The target is a ParE-like toxin domain protein of a type II bacterial toxin-antitoxin system, from the Patescibacteria group: MSEPENASYQIVTIPVSRQALKKLPLRIRKHLISAMEILKTDPYQTEELQPPWSGFRSLHSKYQNTQYRIVYEVDKTNSRVIIRYAATRENFYRDLRHLHLKPLVKNETSG

The starting binder is a nanobody, numbered sequentially along its chain: DVQLQASGGGSVQAGGSLRLSCVASQNINSFTLMGWYRQVPGSQRERVALINKKAEVYAGSVEGRFTISRDNAKNSIYLQMNNLKPEDSAVYYCRAFRGGSYWGQGTQVTVSS

The site combines a target helix bearing His31, Ser34, Ala35, Ile38 and Thr41, the loop after it, and a strand running through Leu59 to Lys62. The nanobody meets it mainly with CDR2 and nearby framework. All structures and outcomes here are computed, and none has been confirmed by experiment. Changes are always in the nanobody, and each mutant is built from and compared with the best design so far.

Problem. Glu56 in CDR2 hydrogen-bonds through its backbone to target Ser61. What does Glu56 to Leu do?

Solution. It brings a large predicted loss, with no reliable binding pose. Leucine has the same backbone, so the side chain probably matters: an acid may suit the nearby target His31 and Lys62.

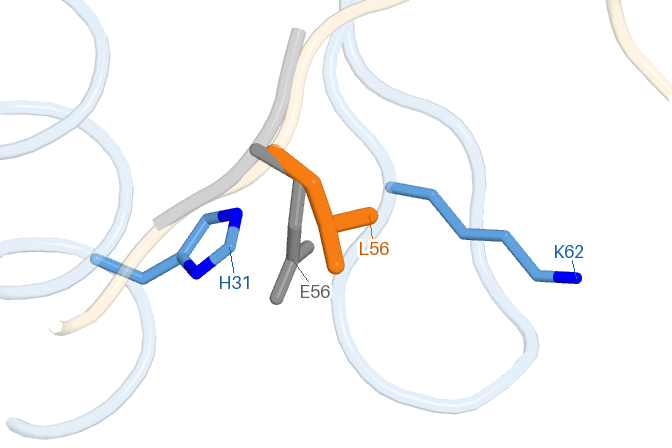
Glu56 to Leu near His31 and Lys62, with the old side chain gray, the new one orange and target residues blue. Dashes in these pictures mark polar contacts in a single prediction; only those that persist from model to model count as bonds in the text.

Problem. Leu33 in CDR1 packs against target Ile38 and Thr41, while Gly100 in CDR3 grazes target Glu5. What follows from Leu33 to Ile with Gly100 to Arg?

Solution. The prediction is essentially unchanged, and neither change is kept. Ile33 touches only Ile38, Arg100 finds no steady partner, and nanobody Arg95 loses its salt bridge to target Glu3. These lost contacts may be peripheral.

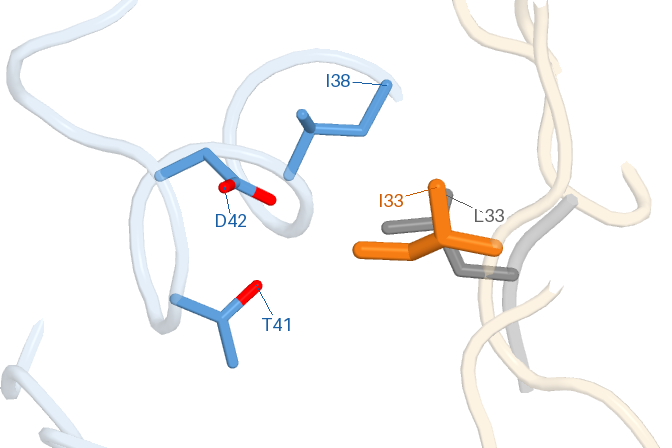
Leu33 to Ile beside target Ile38, Thr41 and Asp42.

Problem. Tyr58 in CDR2 shares a backbone hydrogen bond with target His60, and Phe97 in CDR3 rests on target Thr41. How does Tyr58 to Lys with Phe97 to Ile fare?

Solution. The predicted loss is large, and the pose becomes uncertain. Two aromatic rings go at once, so neither change can be singled out.

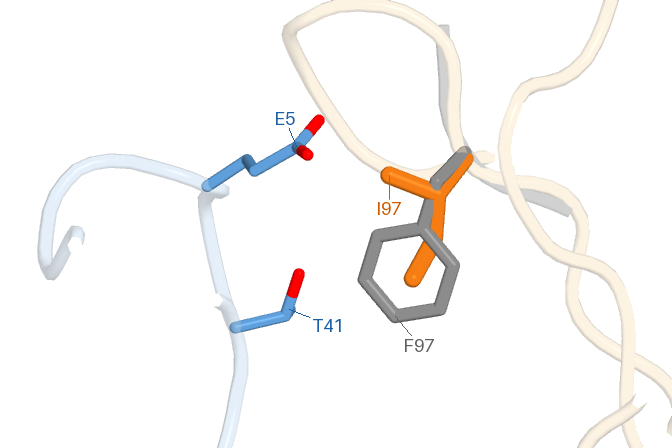
Phe97 to Ile, laid onto the earlier pose, with target Glu5 and Thr41.

Problem. Lys54 in CDR2 only brushes target His31 and Ser34. What about Lys54 to Tyr?

Solution. A large predicted loss follows, with no dependable pose. A rigid ring may be hard to accommodate beside the helix.

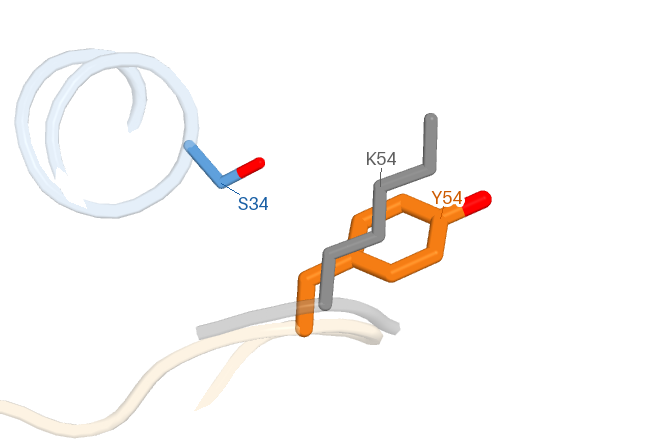
Lys54 to Tyr near target Ser34.

Problem. Leu33 contacts target Ile38 and Thr41, and Tyr58 bonds to target His60. What happens on combining Leu33 to Ile and Tyr58 to Lys?

Solution. This mutant suffers a large predicted loss and docks unconvincingly. Ile33 was tolerated earlier, so suspicion falls on Lys58, which removes a ring and brings positive charge near target Lys62.

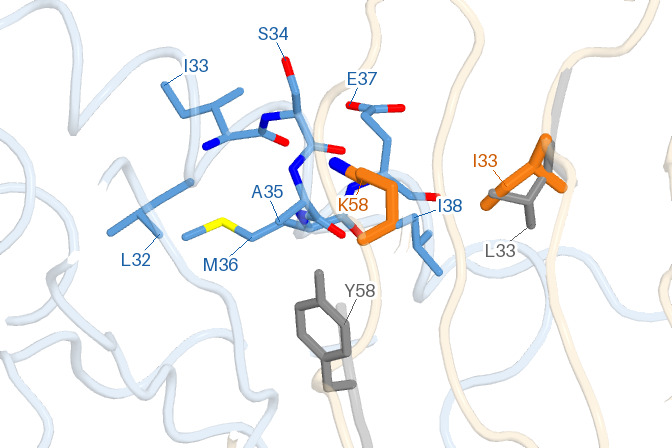
Leu33 to Ile and Tyr58 to Lys, laid onto the earlier pose, with the target stretch from Leu32 to Ile38.

Problem. Tyr58 pairs with the backbone of target His60. What does Tyr58 to Asn do alone?

Solution. The result is a predicted loss, and the pose shifts. Asn58 touches target Lys62 instead of bonding to His60. Contacts form with target Ser2, Glu5 and His31, but nanobody Leu33, Arg47 and Asn52 lose contacts with Ile38, Gln45 and Ser34, respectively. The ring may help keep the backbone pairing aligned.

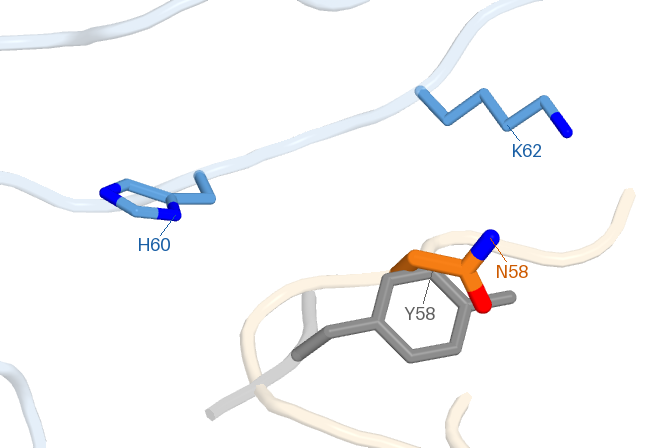
Tyr58 to Asn with target His60 and Lys62.

Problem. Glu56 bonds to target Ser61, and Gly100 lightly touches target Glu5. How does Glu56 to Asp with Gly100 to Arg compare?

Solution. It gives a predicted gain and becomes the best design so far, carrying both changes forward. Asp56 keeps the backbone bond, while Arg100 has no steady contact. Nanobody Asn52 adds a hydrogen bond to target Ser34, Thr67 gains one to target Lys62, and Arg95 trades target Glu3 for Asp42. The shorter acid may seat CDR2 better, but neither change is tested alone.

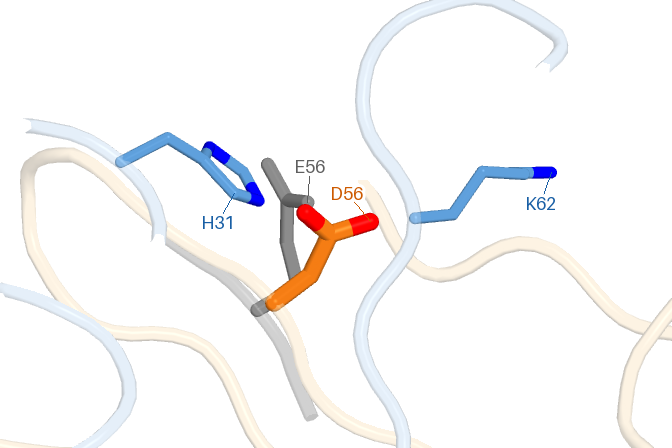
Glu56 to Asp near target His31 and Lys62.

Problem. Asp56 now holds the backbone bond to target Ser61. What comes of Asp56 to His?

Solution. A large loss is predicted. His56 keeps that bond and adds a backbone bond to target Lys62, and nanobody Tyr37 and Val57 gain contacts. However, Ala55 leaves target His31 and Thr67 releases Lys62. As with leucine, losing the negative charge is a plausible cause.

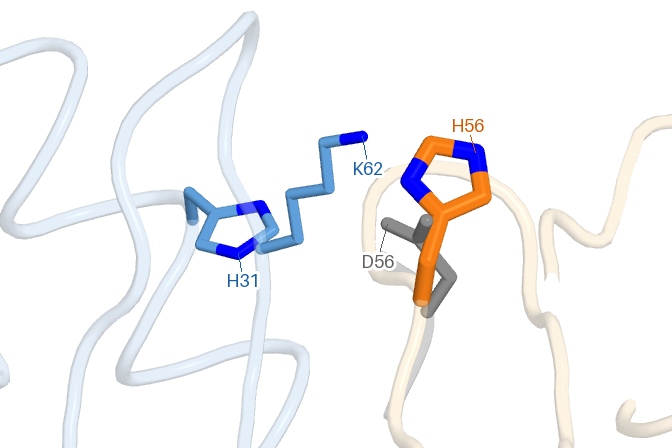
Asp56 to His near target His31 and Lys62.

Problem. Asn52 in CDR2 hydrogen-bonds to target Ser34, and Tyr58 to target His60. What is the effect of Asn52 to Tyr with Tyr58 to Glu?

Solution. The pair produces a large predicted loss and no settled pose. Tyr52 may crowd the helix, and Glu58 removes a ring that already seems useful. Either could be responsible.

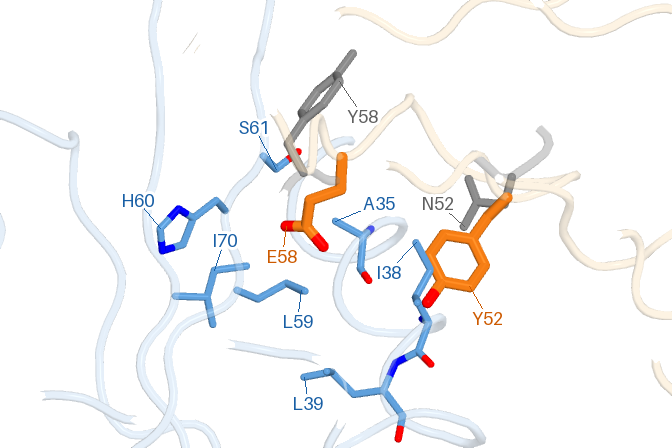
Asn52 to Tyr and Tyr58 to Glu, laid onto the earlier pose, near target Ala35, Ile38, Leu59 and His60.

Problem. In CDR2, Leu50 packs against target Ile38, and Val57 against target Ala35, Ile38 and Leu59. How do Leu50 to Phe and Val57 to Ile fare together?

Solution. They bring a large predicted loss. Both keep their partners, and Phe50 also reaches target Asp42, but Asn52 loses one bond to Ser34 and Arg95 its bridge to Asp42. Extra bulk in this hydrophobic patch may disturb the surrounding polar contacts.

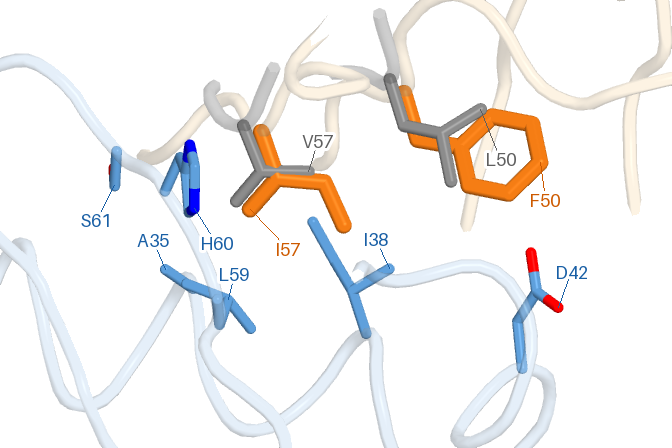
Leu50 to Phe and Val57 to Ile around target Ala35, Ile38, Asp42 and Leu59.

Problem. Asn52 bonds to target Ser34, while Ala59 in CDR2 skims target Glu47. What results from Asn52 to Arg with Ala59 to Ser?

Solution. The outcome is a large predicted loss, without a trustworthy pose. Arginine may be too long to replace asparagine against the helix, though Ser59 could also contribute.

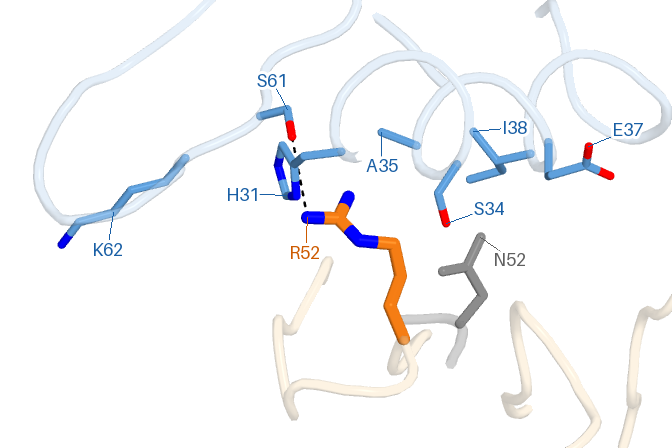
Asn52 to Arg near target His31, Ser34, Glu37 and Ile38.

Problem. Ala59 makes only faint contact with target Glu47. What does Ala59 to Tyr do?

Solution. It causes a large predicted loss and leaves the placement unclear. A lightly touching residue need not have room to grow.

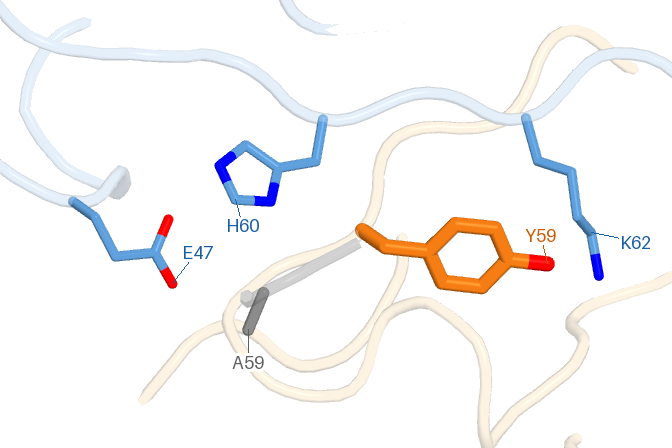
Ala59 to Tyr, laid onto the earlier pose, with target Glu47, His60 and Lys62.

Problem. Ala55 in CDR2 nestles against target His31, Ser34 and Ala35, and Val57 against target Ala35, Ile38 and Leu59. What about Ala55 to Thr with Val57 to Met?

Solution. The predicted loss is large, and no pose is convincing. Both changes enlarge closely packed residues, so crowding at either is plausible.

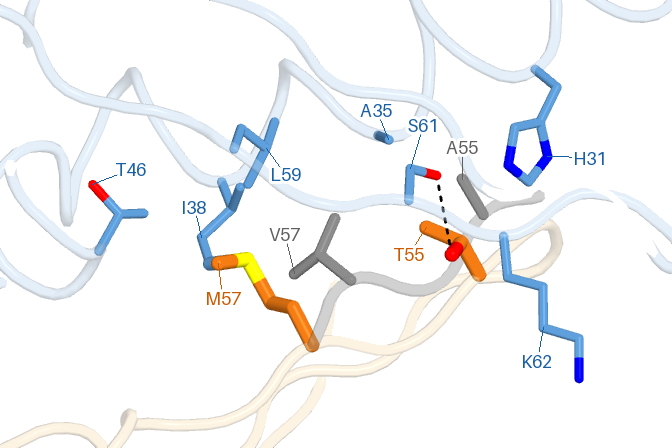
Ala55 to Thr and Val57 to Met among target His31, Ala35, Ile38 and Leu59.

Problem. Ala59 lies just within reach of target Glu47. How does Ala59 to Val compare?

Solution. Valine gives a large predicted loss with an unreliable pose. Together with tyrosine, it suggests that this position needs a very small side chain, perhaps to preserve the loop's shape.

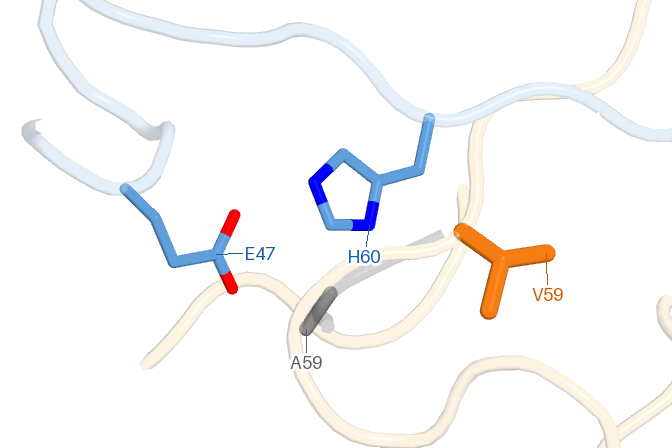
Ala59 to Val, laid onto the earlier pose, with target Glu47 and His60.

Problem. Leu33 now packs against target Ile38, and Asp56 bonds to target Ser61. What follows from Leu33 to Tyr with Asp56 to Glu?

Solution. The prediction holds about level, and neither change is kept. Tyr33 exchanges its packing for a hydrogen bond to target Thr41, and Glu56 retains the backbone bond. Position 33 seems adaptable and either acid seems workable at 56, although opposing effects could cancel.

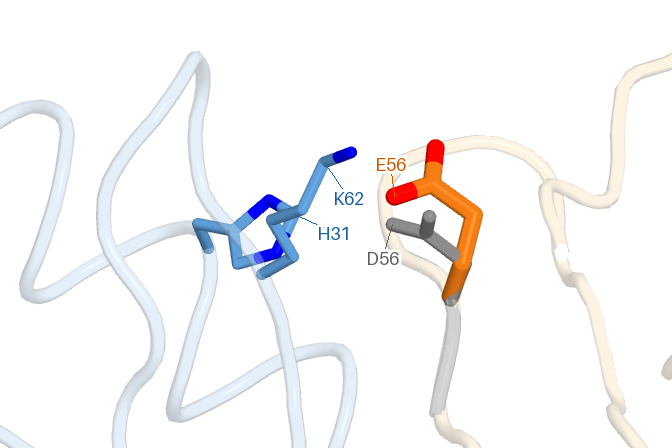
Asp56 to Glu near target His31 and Lys62.

Problem. Leu50 touches target Ile38, and Ala55 touches target His31, Ser34 and Ala35. What happens with Leu50 to Tyr and Ala55 to Leu?

Solution. A large predicted loss results, with no credible pose. Added bulk against the helix is again the likely cause, though the two changes cannot be separated.

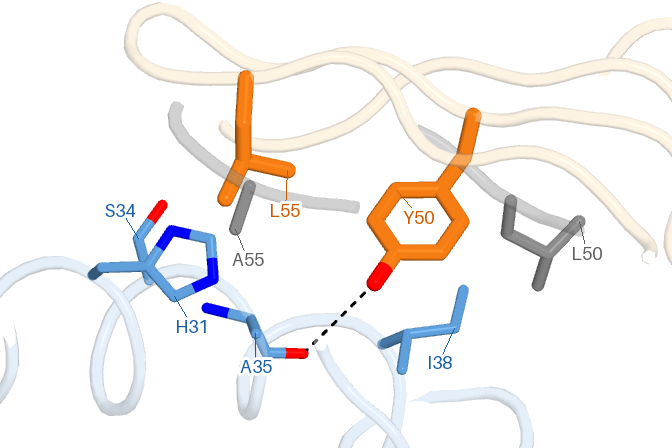
Leu50 to Tyr and Ala55 to Leu against target His31, Ser34, Ala35 and Ile38.

Problem. Lys54 now packs against target Ser34 and bonds through its backbone to target His31. What does Lys54 to Gly do?

Solution. It yields a predicted gain and is kept. Gly54 retains the His31 bond, and nanobody Tyr58 gains packing against target Lys62, although Asn52 loses one bond to Ser34. Since tyrosine fared badly here, removing the side chain may relieve crowding or let the loop turn more easily.

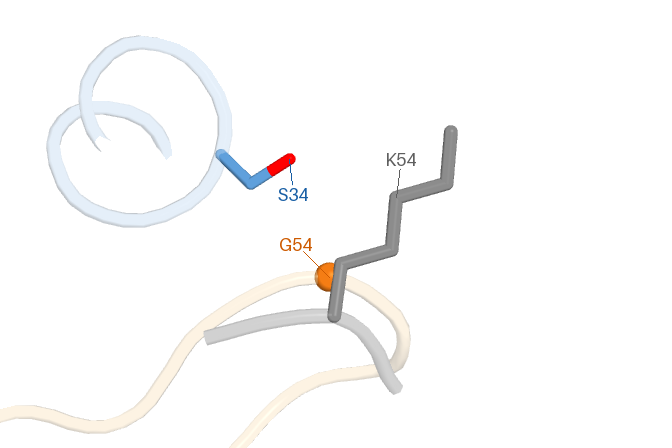
Lys54 to Gly near target Ser34.

The best design overall carries Lys54 to Gly, Glu56 to Asp and Gly100 to Arg. It shows a predicted gain over the start, with moderate confidence in its modelled interface.

Its sequence is: DVQLQASGGGSVQAGGSLRLSCVASQNINSFTLMGWYRQVPGSQRERVALINKGADVYAGSVEGRFTISRDNAKNSIYLQMNNLKPEDSAVYYCRAFRGRSYWGQGTQVTVSS

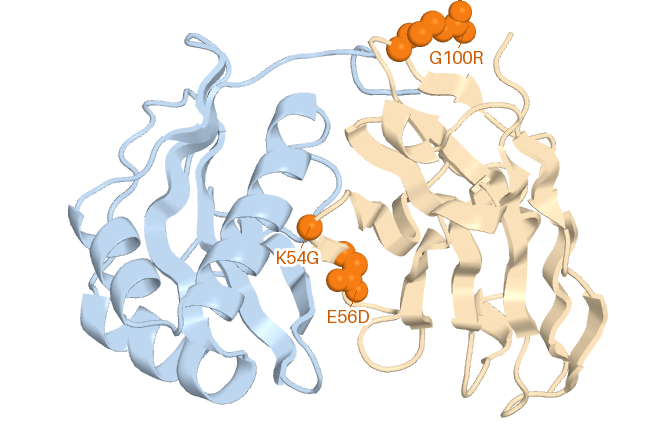
The final complex, with the target pale blue, the binder pale orange and side chains that differ from the start as orange spheres.

The predictions favor a compact CDR2 fitted against the target's helix and strand. Nanobody Leu50, Ala55 and Val57 supply modestly sized hydrophobic side chains for the patch around target Ala35, Ile38 and Leu59, while Asn52 and Gly54 hydrogen-bond to the helix. Along the strand, the predictions favor an acid at 56 and tyrosine at 58, whose backbones bond to target Ser61 and His60, followed by alanine at 59.

Around this core, nanobody Glu63 and Arg95 form salt bridges with target Arg69 and Asp42, and Arg47 and Thr67 bond to target Gln45 and Lys62, though none of these is tested by a change. Position 33 appears more forgiving. The predictions argue against removing the acid at 56, replacing Tyr58, putting a ring at 54 or enlarging Ala59. Added bulk at 50, 52, 55 and 57 also looks unfavorable, although that evidence comes only from paired changes.